Side-chain substitutions in a nanobody against a DUF3055 protein

The target is a DUF3055 domain-containing protein from Bacillaceae: MINGIEKIYENSENVKVHYVGFITNNARYDFAITYSTMFFGKSLLTCLQTGRTMLVDGEDIQDPEHFCRLFNHCDDQEFQTLSNFFSTKIPSSFHSEQY

The starting nanobody, numbered sequentially rather than by an antibody scheme, is: QVQLQESGGGLVQAGGSLRVSCAASGRSLKYYATAWFRQAPGKEREFLAAMVGKGIIFYGDSVRGRFTISRDYAKNSVDLQLDGLRPEDTAVYYCAATTLLDGLDDDEEYDYWGQGTQVTVSS

Predicted complex (target, then binder):
């Protein structure tokens, strides 16, 4: 390391960020959705209360084992509520792309 | 729904090089944070490197400068080039993937795992 800093990468972009706060019967949620171009069509979903961030598309929000990890507690009923809510906000990228 | 398979392990002399590869089926690895870990007998699993998105890269402290992570989009693989190998680098090398971006050096945050490939470095 020379001059105290060694840059490994640097990128920038201008993107839409959608902030949403809502309540369910169980909890209050505050999220930011960043529609980044860096992640091949997936969005960044950030819980503003915890800082936890997940790469998501329409398929990811339908998977309780993974989607609920963004939340401290996510029983089946809460998962369905959250999944339905985010389904109108998170674009699907699950189609023609194969590896 | 991604399945991971490591390859490229083997026996190599100290000072040598080896490339391990993590190939995926089911979905493209470009949609995941993809990481390499290793585990030597009797030791905790150690984070080596991770790649997210279009070239966001993280390295573990112990391997910075010696190991290089890269992506091959055509092969749907994330590779780790192991240079300057030492006997203490002997371990099983594991590939893992997740969509959760916090704690990328924490093996408990990874959802998908390969079965590992053995790297053995002789003196």
């Amino acid at each position: 390391m020379i001059n105290g800093i060694e840059k490994i990468y640097e990128n920038s972009e201008n993107v839409k960020v959608h902030y949403v706060g809502f309540i369910t019967n169980n909890a209050r949620y505050d999220f930011a959705i960043t529609y980044s171009t860096m992640f091949f069509g997936k969005s960044l979903l950030t819980c503003l209360q915890t800082g936890r961030t997940m790469l998501v598309d329409g398929e990811d929000i339908q998977d309780p084992e993974h989607f609920c990890r963004l939340f401290n507690h996510c029983d089946d009923q809460e998962f369905q509520t959250l999944s339905n809510f985010f389904s109108t906000k998170i674009p699907s990228s699950f189609h023609s792309e194969q590896y | 729904q991604v399945q991971l398979q490591e390859s490229g392990g083997g026996l190599v002399q100290a000072g040598g090089s080896l490339r391990v590869s993590c190939a995926a089926s089911g979905r493209s690895l470009k949609y995941y944070a993809t990481a390499w870990f290793r585990q030597a007998p009797g030791k905790e699993r150690e984070f080596l490197a991770a790649m997210v998105g279009k070239g966001i890269i993280f390295y573990g402290d112990s391997v910075r400068g010696r190991f290089t992570i890269s992506r091959d989009y055509a092969k749907n693989s994330v590779d780790l080039q192991l240079d300057g190998l030492r006997p203490e680098d002997t371990a099983v090398y594991y590939c893992a993937a997740t969509t959760l971006l916090d704690g990328l050096d924490d093996d408990e945050e990874y959802d998908y795992w390969g079965q590992g490939t053995q790297v053995t470095v002789s003196s």

All structures and binding effects here are computed, not measured, and may be mistaken.

1. The first variant takes Arg27 to His and Tyr31 to Glu in the binder's CDR1. Arg27 forms salt bridges with target Asp57 and Glu59, though it lies near Lys42; Tyr31 rests against target Phe40, Lys42 and Glu97. Predicted binding is diminished, and the starting design remains the parent sequence. His27 finds no lasting partner, while Glu31 keeps its contacts with target Lys42 but leaves Phe40 and sits near Asp57. Lost salt bridges and repulsion between carboxylates could both contribute.

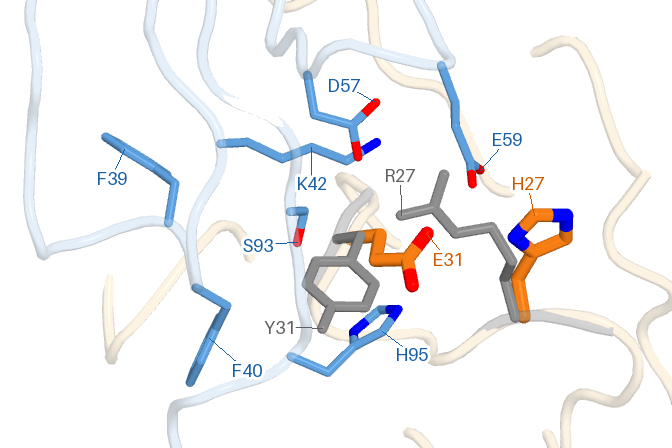
Arg27 to His and Tyr31 to Glu, with old side chains gray, new ones orange, and target residues, including Phe40, Lys42, Asp57 and Glu59, blue. Here and below, any dashes link polar atoms that lie close in one sampled model; the text goes by what most predictions agree on, which may be fewer bonds.

2. Leu101 to Lys alters a CDR3 residue that pairs its backbone with target Thr53 and lays its side chain on Thr53 and Leu55. This variant is predicted to bind far worse and is set aside. It cannot be placed reliably on the target, but a charged amine would probably be costly to bury against this largely nonpolar patch of strand.

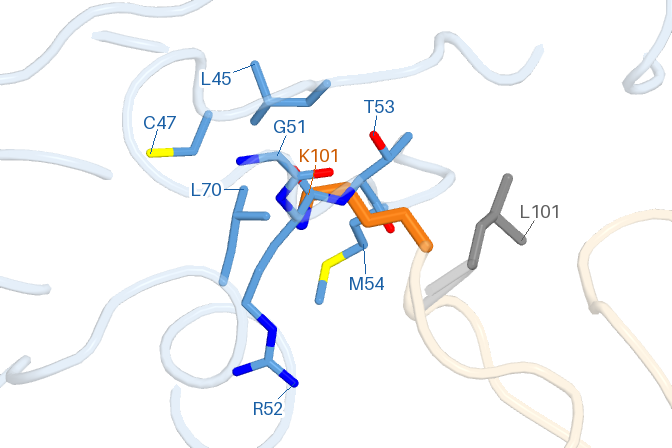
Leu101 to Lys, overlaid on the parent sequence's pose, with target Arg52, Thr53 and Met54.

3. Val52 to Ile and Ile57 to Thr come together in CDR2, where Val52 contacts target Phe39 and Ile57 grazes target Tyr9. In silico, the pair should lower affinity, so neither is kept. No dependable pose emerges, which leaves open whether the extra bulk at 52 or the polarity at 57 is responsible.

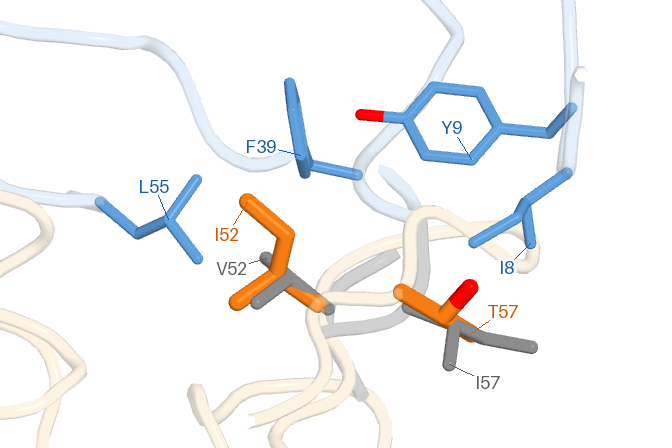
Val52 to Ile and Ile57 to Thr, with target Ile8, Tyr9 and Phe39.

4. Lys30 to His in CDR1 accompanies Asp102 to Asn in CDR3. Lys30 leans on target Phe40, and Asp102 forms a salt bridge with target Arg52. Predicted affinity is gained, and this variant becomes the parent sequence. His30 still meets Phe40. Asn102 stays against Arg52 but trades the salt bridge for hydrogen bonds to the target backbone at Gly51 and Thr53. The amide plausibly suits that strand, although neither substitution is tested alone.

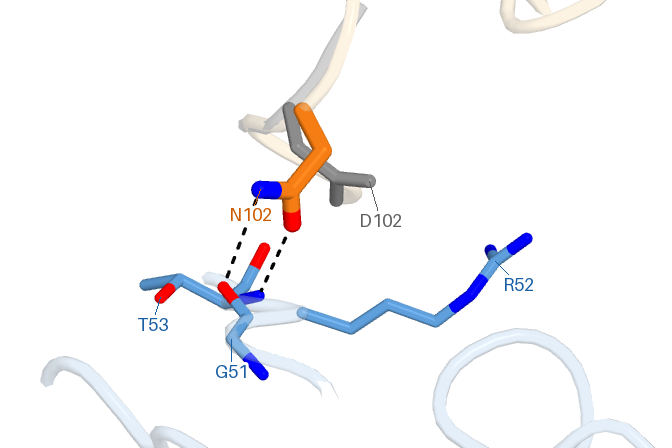
Asp102 to Asn, with target Gly51, Arg52 and Thr53.

5. Lys54 to Trp replaces a CDR2 residue that hydrogen-bonds to the target backbone at Thr37 and Met38 and lies along Met38 and Phe40. Modelled binding is sharply diminished, and lysine stays. The tryptophan variant has no trustworthy pose; a rigid indole probably cannot follow the path of the slender, flexible lysine.

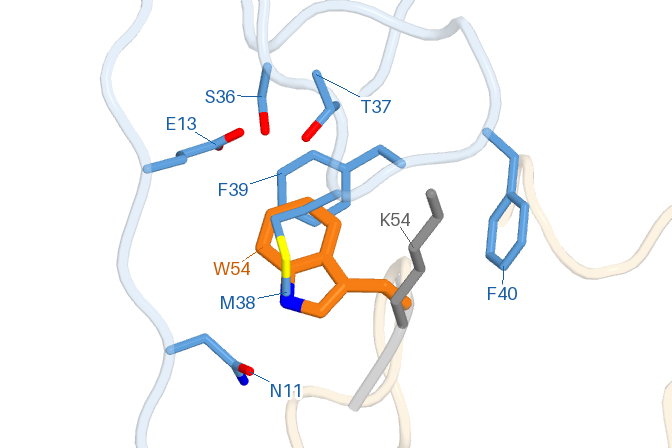
Lys54 to Trp, overlaid on the parent sequence's pose, with target Thr37, Met38 and Phe40.

6. Leu101 to Trp changes the binder side chain resting on target Thr53 and Leu55. The variant is expected to bind far worse and is dropped. Its position on the target is uncertain, but taken with the lysine result, this suggests that the site selects for size and shape as well as nonpolar character.

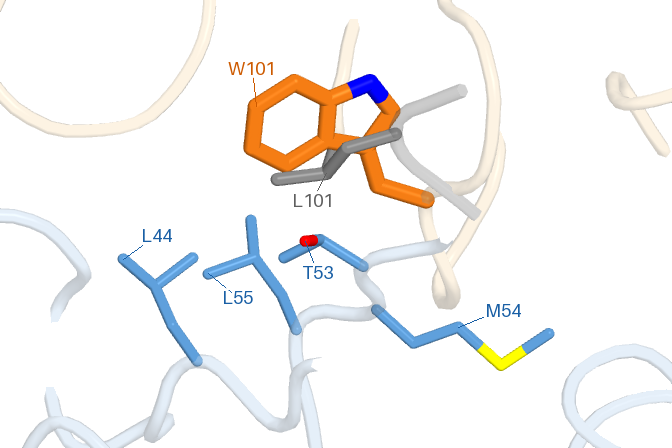
Leu101 to Trp, with target Leu44, Thr53 and Leu55.

7. Tyr32 to Met affects a CDR1 residue that only brushes target Leu55. By calculation, the substitution should lower affinity, so tyrosine is retained. Methionine brushes Leu55 just as lightly, and the contacts do not explain the loss. The ring may help support the binder's own loops.

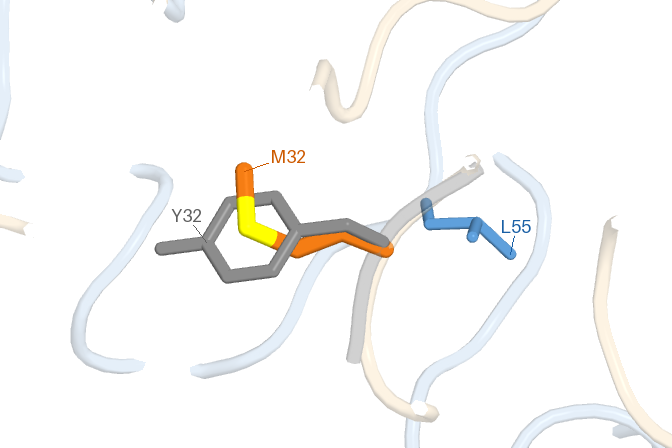
Tyr32 to Met, with target Leu55.

8. Asp111 to Pro replaces a CDR3 residue that sits against target His66 and forms a salt bridge with Arg69. Predicted affinity is essentially neither gained nor lost, and the parent sequence stands. Proline only skims both target residues. The salt bridge may be worth little, as is common near solvent, or a stiffer loop may compensate.

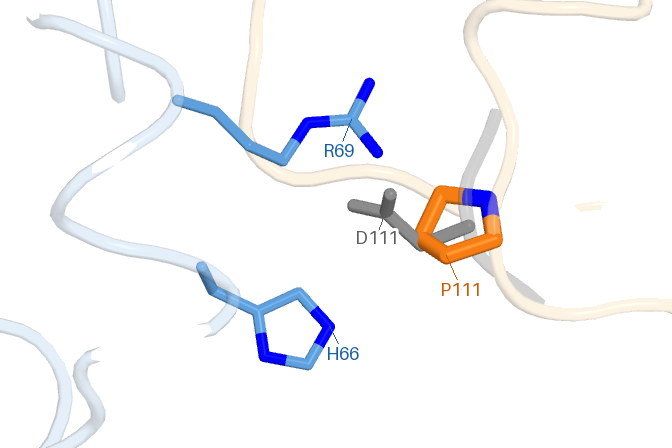
Asp111 to Pro, with target His66 and Arg69.

9. Gly53 to Trp is paired with Ile57 to Glu in CDR2. Gly53 lies just within reach of target Met38, Phe39 and Phe40, and Ile57 now rests on target Ile8. Computed binding is greatly diminished, and both substitutions are discarded. Without a credible pose the cause is unresolved: tryptophan may crowd the target loop, and glutamate may put charge beside a nonpolar side chain.

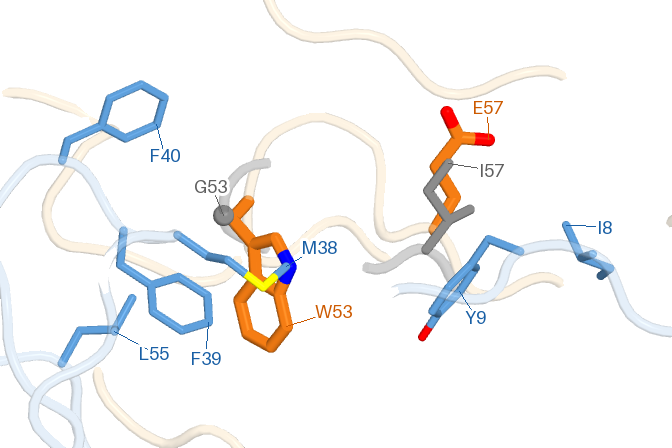
Gly53 to Trp and Ile57 to Glu, with target Ile8, Tyr9, Met38, Phe39 and Phe40.

10. Thr99 to Leu changes a CDR3 residue whose backbone hydrogen-bonds to that of target Leu55. The variant is predicted to bind better and becomes the parent sequence. Leu99 preserves the backbone bond and adds packing against target Asp60. The longer side chain likely covers more surface without disturbing the strand pairing.

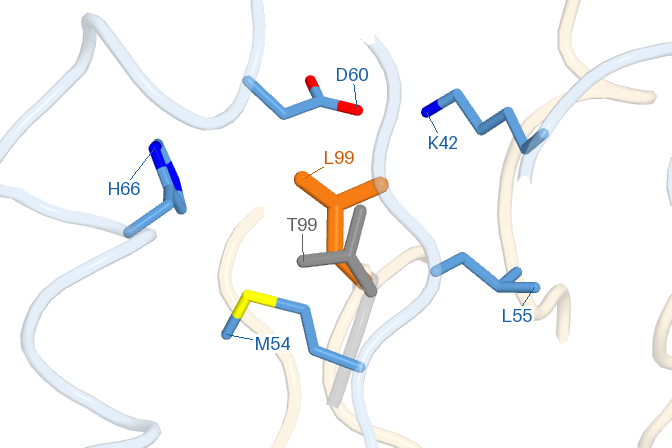
Thr99 to Leu, with target Lys42, Leu55 and Asp60.

11. Glu108 to Asp shortens a CDR3 side chain with no persistent target contact. In silico, this should not appreciably alter affinity, and glutamate is kept. Aspartate also stays clear of the target, consistent with a conservative substitution outside the interface.

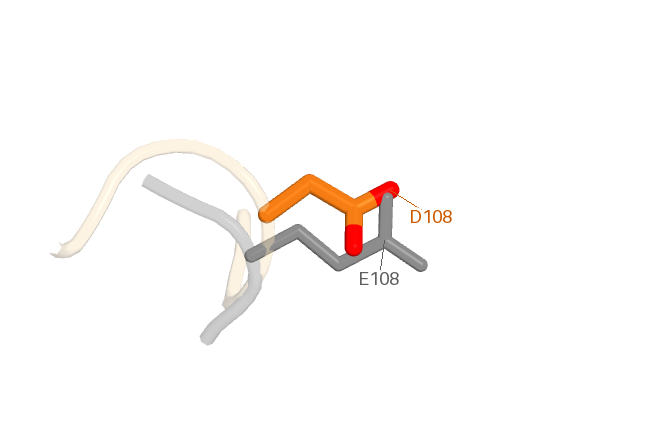
Glu108 to Asp, with no target residue near enough to draw.

12. Leu101 to Phe and Asn102 to Ile alter neighbours in CDR3. Leu101 covers target Thr53 and Leu55, while Asn102 bonds to the target backbone at Gly51 and Thr53. Much of the predicted affinity is lost, and the parent sequence is unchanged. No convincing complex is obtained. Phenylalanine may fit poorly, as suspected for tryptophan, and isoleucine cannot form side-chain hydrogen bonds, but the two effects cannot be separated.

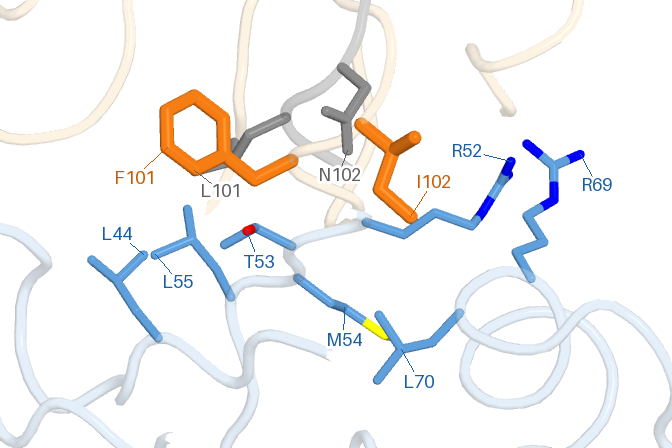
Leu101 to Phe and Asn102 to Ile, with target Arg52, Thr53, Met54 and Leu55.

13. Asn102 to Gly removes the binder side chain that engages target Gly51, Arg52 and Thr53. Predicted binding is diminished, so asparagine remains. Glycine holds no stable contact, and the binder's framework Arg71 also loses its packing on target Phe40. This single substitution suggests that the asparagine contributes, though glycine's flexibility could add to the cost.

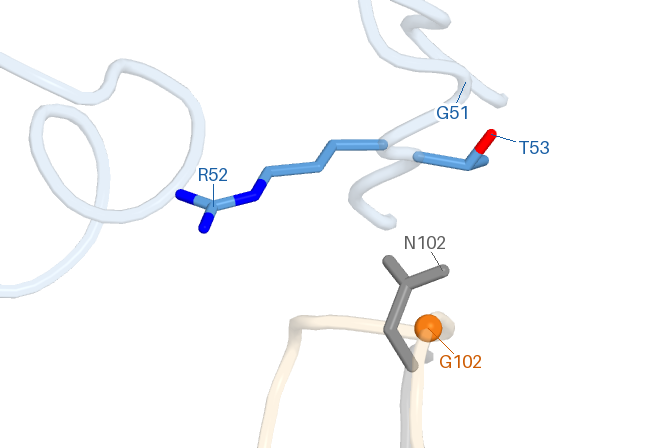
Asn102 to Gly, with target Gly51, Arg52 and Thr53.

14. Thr34 to Val swaps a hydroxyl for a methyl at a CDR1 position that does not consistently touch the target. The variant is expected to bind about the same and is not carried forward. Valine makes no regular contact either, and its similar shape is presumably easy to accommodate.

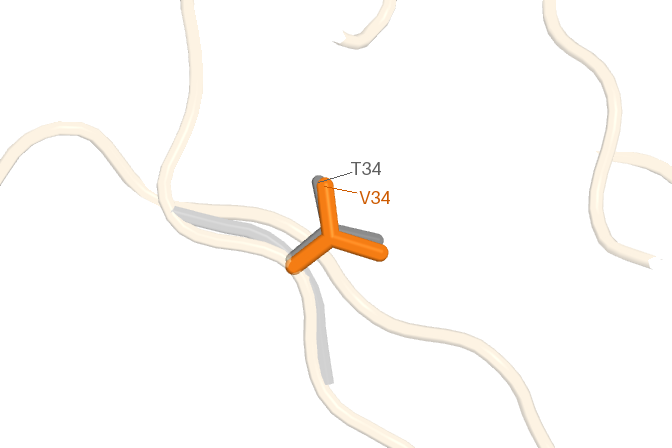
Thr34 to Val, with no target residue close enough to show.

15. Tyr31 to Gln replaces the CDR1 ring lying against target Phe40 and Lys42, at a residue that also makes a backbone hydrogen bond with Lys42. In the model, this should raise affinity, and the variant becomes the parent sequence. Gln31 keeps both packing contacts and hydrogen-bonds instead to the target's Phe40 backbone and Ser93; binder Leu99 now reaches Lys42 too. A neutral amide seems to satisfy these polar groups without the charge that glutamate brings near target Asp57.

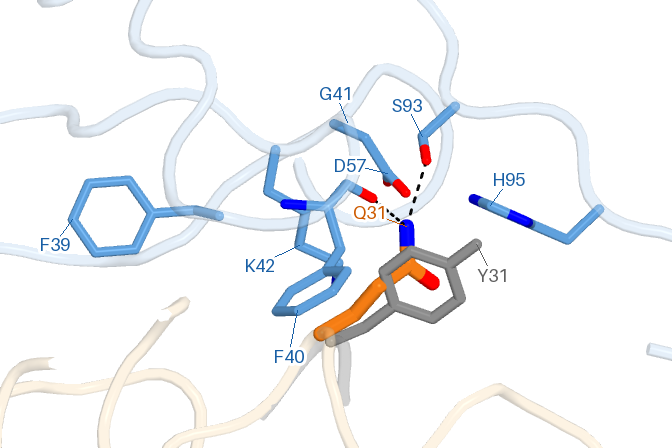
Tyr31 to Gln, with target Phe40, Lys42, Asp57 and Ser93.

16. Gly53 to Phe in CDR2 is combined with Glu109 to Asp in CDR3. Gly53 lightly touches target Met38 through Phe40, and Glu109 holds target Arg69 by a salt bridge and a backbone hydrogen bond. As a result of the pair, a great deal of computed affinity is lost, and neither is adopted. The binding mode is undetermined. Crowding at 53 would fit both aromatic substitutions there, but a shorter reach toward Arg69 could also matter.

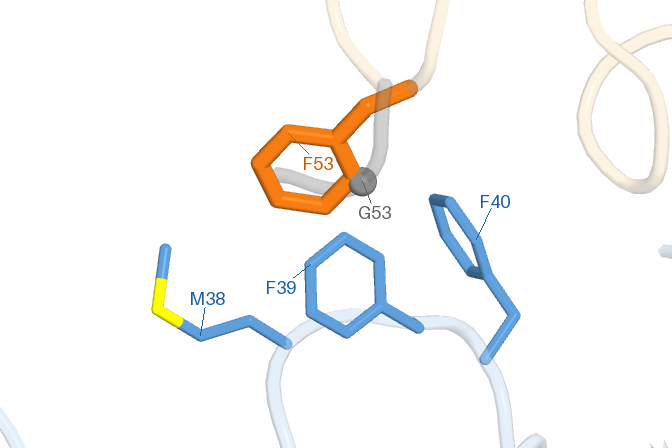
Gly53 to Phe, with target Met38, Phe39 and Phe40.

The best design is variant 15, carrying Lys30 to His, Tyr31 to Gln, Thr99 to Leu and Asp102 to Asn. It is predicted to bind far better than the starting nanobody, with moderate confidence in the modelled interface. Its sequence is: QVQLQESGGGLVQAGGSLRVSCAASGRSLHQYATAWFRQAPGKEREFLAAMVGKGIIFYGDSVRGRFTISRDYAKNSVDLQLDGLRPEDTAVYYCAATLLLNGLDDDEEYDYWGQGTQVTVSS

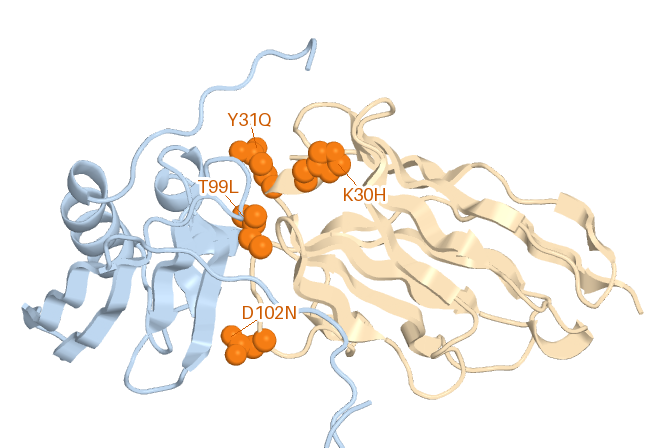
The whole final complex, with the target pale blue, the binder pale orange, and side chains that differ from the start as orange spheres.

The predictions favor a binder whose CDR3 runs along the target strand from Gly51 to Leu55, pairing backbones at binder positions 99 and 101. Leucine suits both, with binder Leu100 covering target Met54 between them and asparagine at 102 bonding to the target backbone. Farther along CDR3, Glu109, Asp111 and Tyr112 meet target His66 and Arg69, although the charge at 111 appears dispensable.

The other main patch is the target loop from Thr37 to Lys42. Here the predictions favor a neutral amide at binder position 31 and a slender lysine at 54, with the binder's His30, Arg71 and Tyr73 around target Phe40 and its nonpolar Val52 and Ile56 against target Phe39. They argue against lysine or tryptophan at binder position 101, tryptophan at 54, glycine at 102 and methionine at 32. Aromatics at 53, phenylalanine at 101, glutamate at 31 and polar residues at 57 also look unfavorable, though that evidence comes only from paired substitutions.